Designing a nanobody against a Chryseobacterium DUF3168 protein

A leucine sits in a target loop, a greasy side chain flanked by an aspartate and an asparagine. The loop belongs to a DUF3168 domain-containing protein from Chryseobacterium, possibly represented here by a single domain, and our binder is a 118-residue nanobody. All structures and outcomes below come from computation, and real binding may differ.

Target: MSLTEKFDRKRAAQAGQQDGDSAKDYPKGGTIRYVSFVMLDGKREFFCYADLVRCEFNPEKNEIVLTFRGVASVSLKGQNLLLLYEQFQNQIPRQVICADKRYKDLNSENESFVFEIIIYAI

Starting nanobody: QVQLQESGGGLVQAGGSLRLSCAASGTTYILDNMGWYRQAPGKERELVAGINKGGDANYADSVKSRFTISRDNAKNTVYLQMNSLKPEDTAVYYCAALQYGEKVDFYWGQGTQVTVSS

Folding the sequences together gives this model.
């Protein structure tokens, strides 16, 4: 346990916000970017950012809706989701992990917290 | 298995101070979020303060400006400095932690009693 607090802030901010920047940058033009959604039980699904055609943030419902054209719609509910929405705008998240909402208050205001993920596939 | 061990509780007069500590063991990872909850007799457990790995802290409104949370990532330890204590701060204080891995895990300590006398 030797990580510095300065660099740990970037990694710790991935609680509910998924860190697309903690790994080395992908080569441009040759790398397909993906995002994974991790359910409460640990099940995972990933989608290509190339299919992400719409991201909607509804502040009154604390909800993000992602539309992956031809594949799925993904609903995320949580708190502080504007931060996560802005990350999606720049294709930063590599994964979004669902957590039990009983524990949402331990998160800082600088972190998104996701307690519900629903995937509507076709 | 992650274990959280609190220390530093006790009896103090109103206006006094206490410093709580909570050390995590049973993991090689620095825990993502650590913090303190408290539970007074007959009341529900409530957040007191939280702090993430990067040092961003959050506080319940009732303890702002009086309590300070901090952490030592090398020791996987969180601290709560409690100043200007009031009788309504009397409670069992529980250490808590969140870890993001393949899924999210949450851990509780056993609790430490803080009693503030008039």
């Amino acid at each position: 346990m030797s990580l510095t607090e300065k660099f740990d802030r970037k990694r710790a901010a991935q609680a509910g916000q998924q860190d697309g920047d903690s790994a080395k940058d992908y080569p441009k033009g040759g790398t397909i970017r993906y995002v994974s959604f991790v359910m409460l039980d640990g099940k995972r699904e990933f989608f290509c950012y190339a299919d992400l055609v719409r991201c909607e943030f509804n502040p009154e419902k604390n909800e993000i809706v992602l539309t992956f054209r031809g594949v799925a719609s993904v609903s995320l509910k949580g708190q502080n989701l504007l931060l996560l929405y802005e990350q999606f705008q720049n294709q930063i998240p590599r994964q979004v992990i669902c957590a039990d909402k009983r524990y949402k208050d331990l998160n800082s205001e600088n972190e998104s917290f996701v307690f519900e993920i629903i995937i509507y596939a076709i | 298995q992650v274990q959280l061990q609190e220390s530093g509780g006790g009896l103090v007069q109103a206006g006094g101070s206490l410093r709580l500590s909570c050390a995590a063991s049973g993991t090689t990872y620095i825990l993502d979020n650590m913090g303190w909850y408290r539970q007074a007799p007959g009341k529900e457990r409530e957040l007191v303060a939280g702090i993430n790995k990067g040092g961003d802290a959050n506080y319940a409104d009732s303890v702002k400006s009086r309590f300070t949370i901090s952490r030592d990532n090398a020791k996987n330890t969180v601290y709560l400095q409690m100043n200007s204590l009031k009788p309504e701060d009397t409670a069992v204080y529980y250490c808590a932690a969140l870890q993001y891995g393949e899924k999210v895990d949450f851990y509780w300590g056993q609790g430490t009693q803080v009693t503030v006398s008039s």

Numbering is sequential along each chain and follows no antibody scheme. The leucine is target Leu106, initially contacted by binder Asn33, Leu47, Leu98 and Phe106. The binder's CDR2 forms hydrogen bonds to target Arg9, Asp105, Asn110 and Glu111, while its CDR3 reaches target Arg44, Ile97, Ala99 and Tyr103. Each variant is built on, and compared with, the incumbent, meaning the best design so far.

1. We try Y29E/F106V; binding holds about steady, per the model. CDR1 position 29 has no lasting contact either way. In CDR3, the smaller valine keeps target Tyr103 but lets go of target Leu106. The pose shifts and framework Tyr37 picks up that leucine, so gains and losses plausibly cancel.

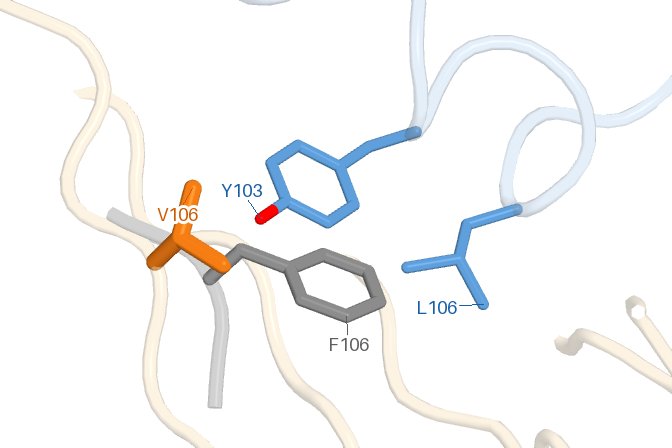
F106V beside target Tyr103 and Leu106, with the old side chain gray, the new one orange and target residues blue. Each close-up shows one of several predicted models, with close polar atoms joined by dashes; only those that persist from model to model count as bonds in the text.

2. The binder with K53Y is a predicted match for the incumbent. CDR2 Lys53 only grazes target Ala12, whereas tyrosine lies against target Arg9. The pose moves and CDR1 gains contacts with target Lys6, Lys10 and Gln14, to no net advantage.

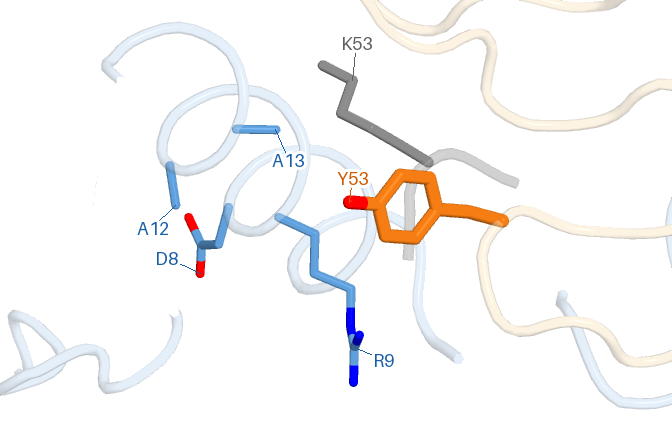
K53Y with target Asp8, Arg9, Ala12 and Ala13.

3. When N33D is introduced, the predicted complex is far weaker. CDR1 Asn33 touches target Leu106 and hydrogen-bonds to target Glu111; with aspartate, the model cannot place the binder reliably. A negative charge facing a glutamate and a hydrophobic side chain is the likely problem.

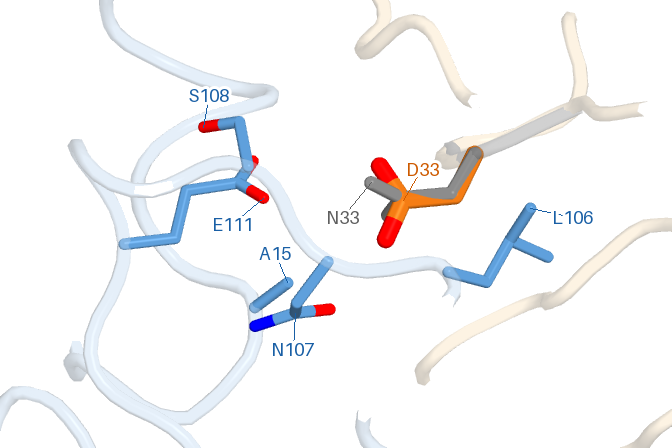
N33D laid onto the earlier pose, near target Leu106, Asn107 and Glu111.

4. We try G50D, and modelled binding drops sharply. CDR2 Gly50 just brushes target Leu106, and the variant has no dependable pose. Glycine probably leaves room that an added side chain takes away, and the charge may also clash with target Asp105.

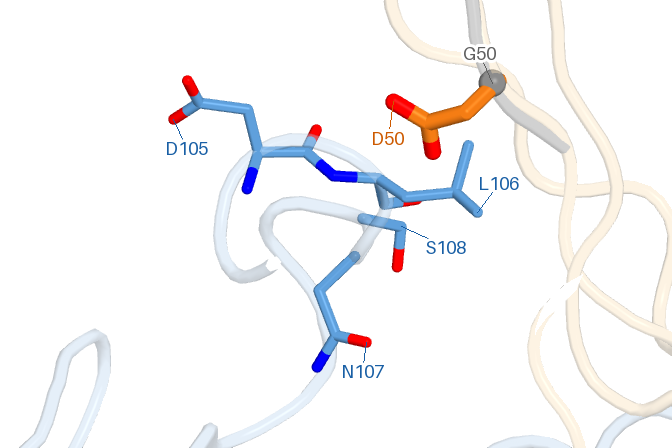
G50D laid onto the earlier pose, beside target Asp105 through Ser108.

5. The binder with N33T/G54Y is a stronger predicted hit and becomes the incumbent. Thr33 keeps the contact with target Leu106 but gives up the hydrogen bond to target Glu111. CDR2 position 54 loses its backbone hydrogen bond to target Arg9, and the tyrosine finds no steady partner in the shifted pose. Threonine's methyl group may suit the leucine, but the contacts do not explain the gain, and neither substitution can claim it alone.

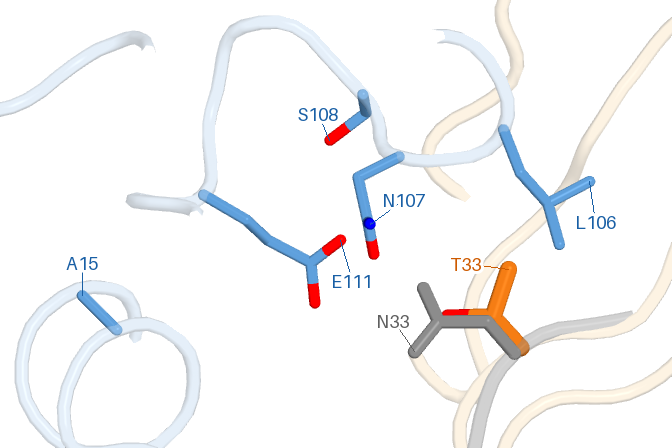
N33T near target Leu106, Asn107 and Glu111.

6. When G35L is introduced, the complex is expected to be much weaker. CDR1 Gly35 is another glycine at the fringe of target Leu106, and replacing it leaves no reliable pose. Leucine matches its neighbour chemically, so lack of space is the natural inference.

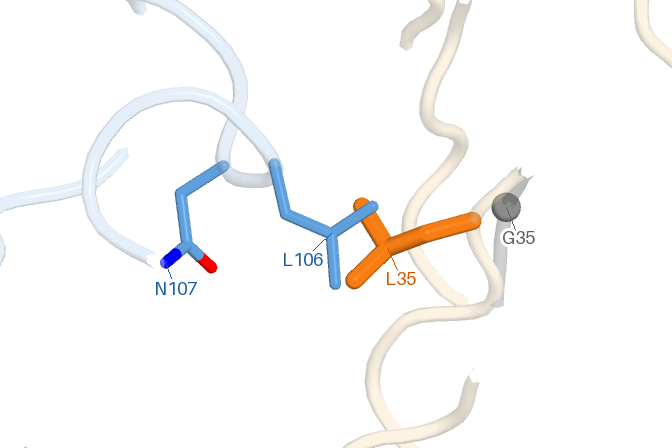
G35L laid onto the earlier pose, beside target Leu106 and Asn107.

7. We try G50M/D56Y; predicted binding falls steeply. In the incumbent, CDR2 Gly50 skims target Leu106 and Asp56 rests against target Asn110; the variant cannot be placed with confidence. Crowding at position 50 would fit variant 4, though the paired change prevents firm blame.

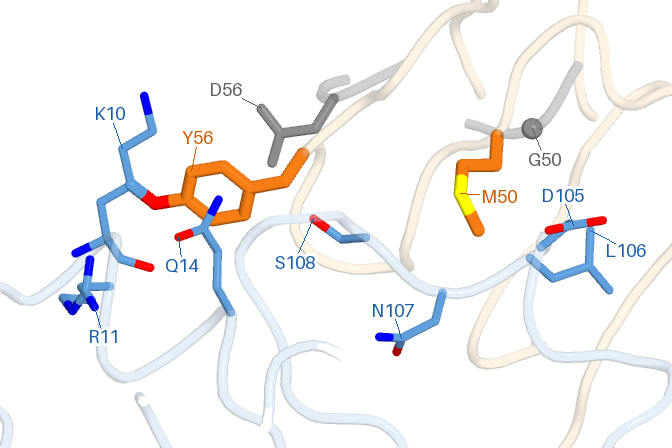
G50M/D56Y with target Lys10, Arg11, Gln14 and Asp105 through Ser108.

8. The binder with E102Y/F106S is a comparable hit in the model. CDR3 Tyr102 keeps the backbone hydrogen bond to target Arg44, leans on Arg44 and Gly42, and bonds to the Gly42 backbone. Binder Ser106 retains target Tyr103 and adds a hydrogen bond to it, while framework Tyr37 reaches target Leu106. A richer set of contacts need not mean a better design, and Thr33 and Tyr54 remain the only substitutions carried forward.

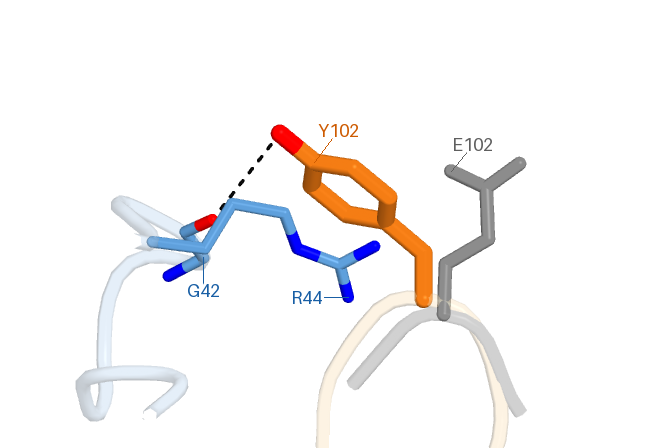
E102Y beside target Gly42 and Arg44.

9. When Y100N is introduced, the modelled complex is far weaker. CDR3 Tyr100 lies against target Gln17 and Ile97, and with asparagine no trustworthy pose emerges. A short polar side chain presumably cannot cover the isoleucine as the ring does.

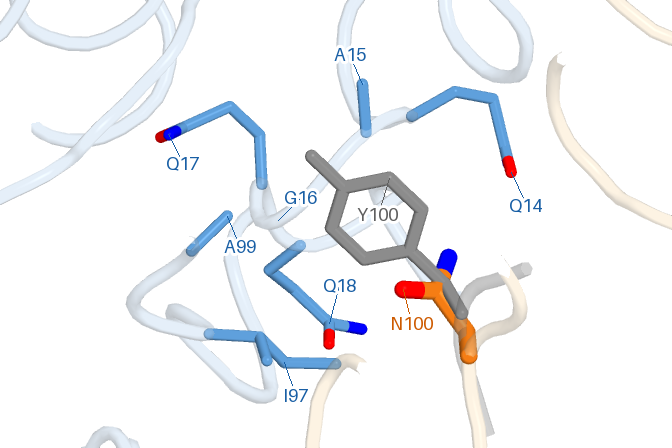
Y100N among target Gln14 through Gln18, Ile97 and Ala99.

10. We try T33M/Y54E, and binding plunges, per the model. Binder Thr33 contacts target Leu106, while Tyr54 has no steady partner; after the change the pose is uncertain. Methionine may be too long for the space, or glutamate unwelcome near the acidic end of the target loop.

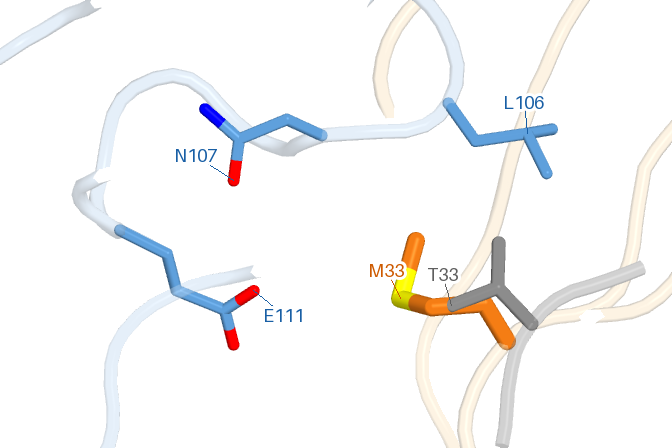
T33M beside target Leu106, Asn107 and Glu111.

11. The binder with G35K/F106L is a much weaker predicted hit. No dependable pose remains to preserve binder Phe106 against target Tyr103, or Gly35 beside target Leu106. Position 106 has accepted valine and serine in other pairs, so suspicion falls on the long, charged lysine, in line with variant 6.

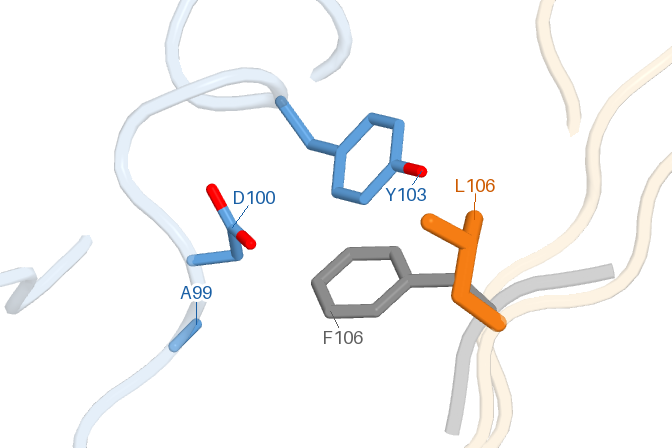
F106L laid onto the earlier pose, near target Ala99, Asp100 and Tyr103.

12. When N58F/F106V is introduced, the predicted complex is tighter, and this variant takes over as incumbent. CDR2 Asn58 touches target Ser108 and hydrogen-bonds to the backbone of target Asp105; phenylalanine trades that bond for a broad contact across target Leu106, Asn107 and Ser108. Binder Val106 keeps target Tyr103, and framework Tyr37 again meets target Leu106. Better enclosure of the leucine is a reasonable explanation, with credit going to the pair.

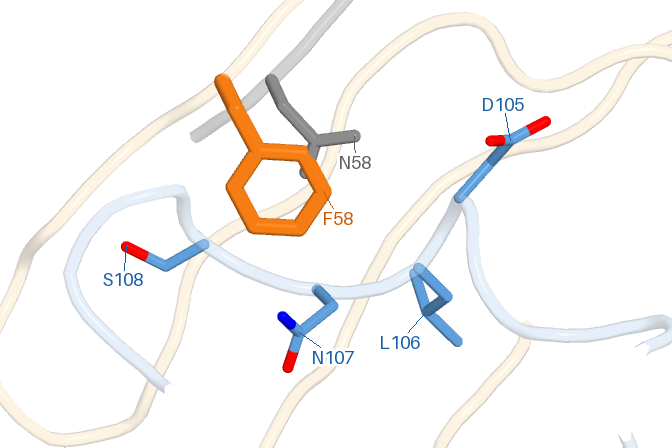
N58F beside target Asp105, Leu106, Asn107 and Ser108.

13. We try L98K/V104L; modelled binding is about unchanged. In CDR3, Leu98 makes only glancing contacts, whereas lysine lies along target Leu106 and hydrogen-bonds to its backbone and to target Asn107. Binder Leu104 keeps target Ala99 but swaps Ile97 for Tyr103. The pose shifts and framework Trp108 loses target Tyr103, perhaps offsetting the new bonds.

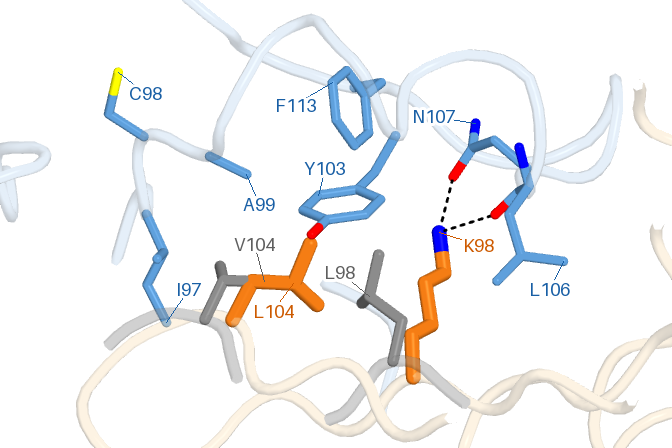
L98K/V104L with target Ile97, Ala99, Tyr103, Leu106 and Asn107.

14. The binder with Y54H/F58L is predicted to be a far weaker hit. In the present incumbent, Tyr54 rests against target Arg9 and bonds to it through the backbone; histidine merely brushes target Glu111. Binder Leu58 keeps only target Asn107 from the stretch that phenylalanine covers. The pose shifts, and new contacts from binder Leu98 evidently fail to compensate.

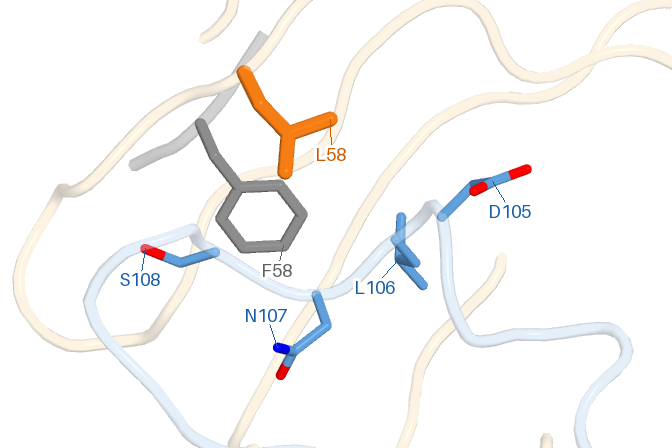
F58L beside target Asp105 through Ser108.

15. When Y54G/F58N is introduced, restoring both starting residues, the complex is weaker in the model. Binder Gly54 has no steady contact, and Asn58 regains its bond to the target Asp105 backbone at the cost of the ring's packing. The pose moves here too. The aromatic pair appears to be worth more than that hydrogen bond.

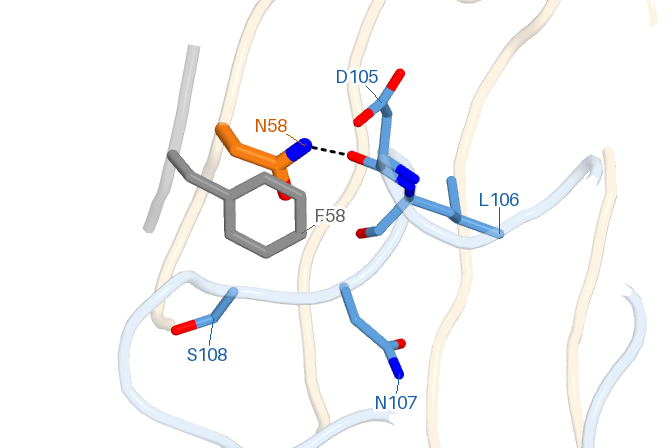
F58N beside target Asp105 through Ser108.

16. We try D56Y alone; predicted binding drops. CDR2 Asp56 touches target Asn110, and tyrosine keeps that contact while adding target Ser108, so the contacts do not account for the loss. Aspartate may help shape CDR2 or complement nearby target Arg9.

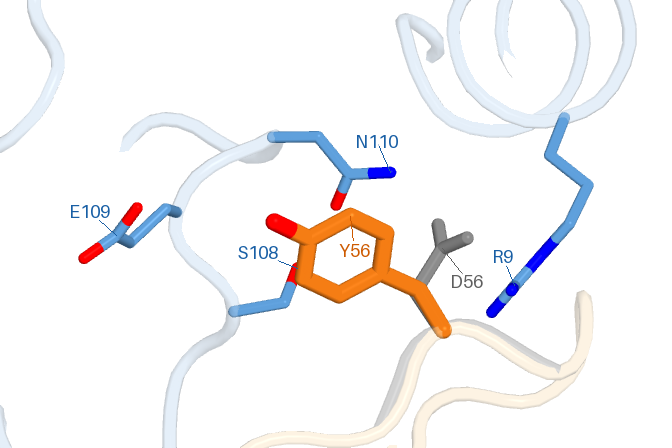
D56Y with the old binder laid onto the new pose, near target Arg9, Ser108, Glu109 and Asn110.

17. The binder with Y54K/D56M is a far weaker hit by prediction. Binder Met56 still touches target Asn110, but Lys54 loses target Arg9 and only skirts target Glu5. The pair removes a negative charge and adds a positive one near an arginine-bearing helix, so repulsion is plausible.

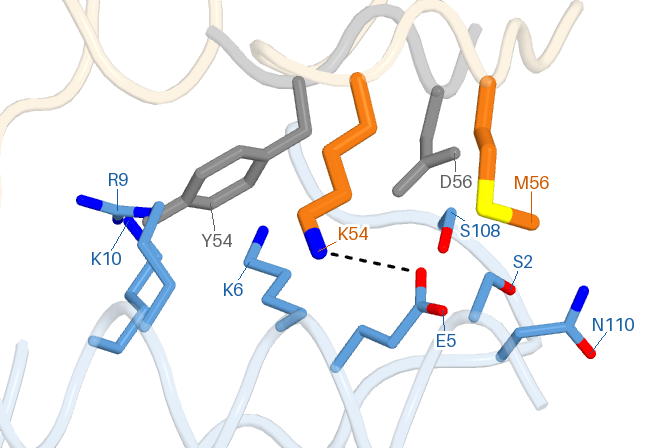
Y54K/D56M with target Glu5, Lys6, Arg9, Ser108 and Asn110.

18. When V104A is introduced, the computed complex is tighter, giving a new incumbent. CDR3 Val104 contacts target Ile97 and Ala99, and alanine keeps only Ala99. Its neighbours gain, however: binder Tyr100 reaches target Ala99, and binder Lys103 settles against target Asp41 and Gly42. Trimming this side chain seems to let CDR3 seat more closely.

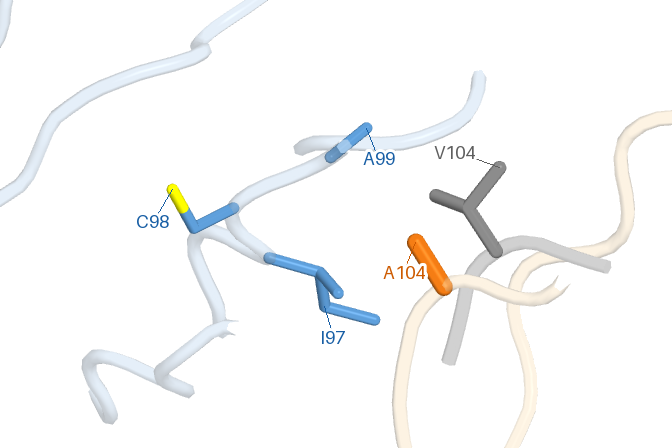
V104A beside target Ile97, Cys98 and Ala99.

19. We try F58I/K103R; binding declines, per the model. CDR3 Arg103 keeps target Asp41 and Gly42 and adds a hydrogen bond to the backbone of target Leu40. Binder Ile58 holds target Leu106 and Ser108 but loses Asn107, while framework Leu47 gains target Leu106. Losing the flat ring may outweigh these additions, although the two substitutions are not separated.

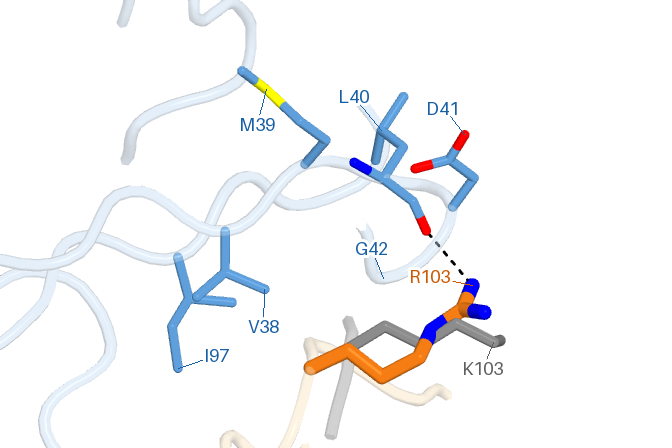
K103R near target Leu40, Asp41, Gly42 and Ile97.

The best design overall is variant 18, carrying N33T/G54Y/N58F/V104A/F106V. It is predicted to bind far better than the starting nanobody, with a confidently modelled interface.

Final nanobody: QVQLQESGGGLVQAGGSLRLSCAASGTTYILDTMGWYRQAPGKERELVAGINKYGDAFYADSVKSRFTISRDNAKNTVYLQMNSLKPEDTAVYYCAALQYGEKADVYWGQGTQVTVSS

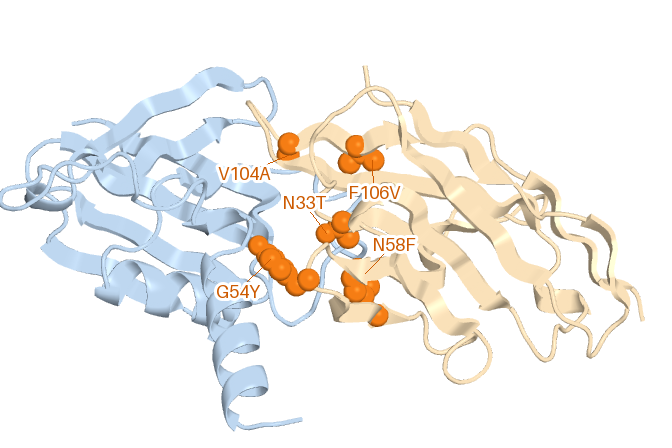
The whole final complex, with the target pale blue, the binder pale orange and side chains that differ from the start as orange spheres.

What does this target want? The predictions favor enclosing target Leu106 with binder Thr33, Tyr37 and Phe58, while keeping glycine at binder positions 35 and 50, apparently to leave room. Position 33 does best small and uncharged. Position 58 seems to want an aromatic ring spanning target Leu106 to Ser108, though it is only ever changed in pairs. Alongside, binder Leu47 meets target Asp105, and polar Asn52 hydrogen-bonds to target Glu111.

In CDR3, the predictions favor the ring of Tyr100 over target Ile97 and Ala99, with a small alanine at position 104. Binder Lys103 lies against target Asp41 and Gly42, and position 102 bonds to target Arg44 through its backbone, whether it is glutamate or tyrosine. Target Tyr103 is held by binder Val106 and Trp108, and needs no ring at position 106. Binder Tyr54 and Asp56 are not among the final design's firm contacts, yet every attempt to replace them fares worse in the model.

The changes to avoid, on these predictions, are filling either glycine site, placing an acid at position 33, putting a short polar residue at position 100, and giving up the CDR2 rings. Extra contacts alone are a poor guide to predicted binding here.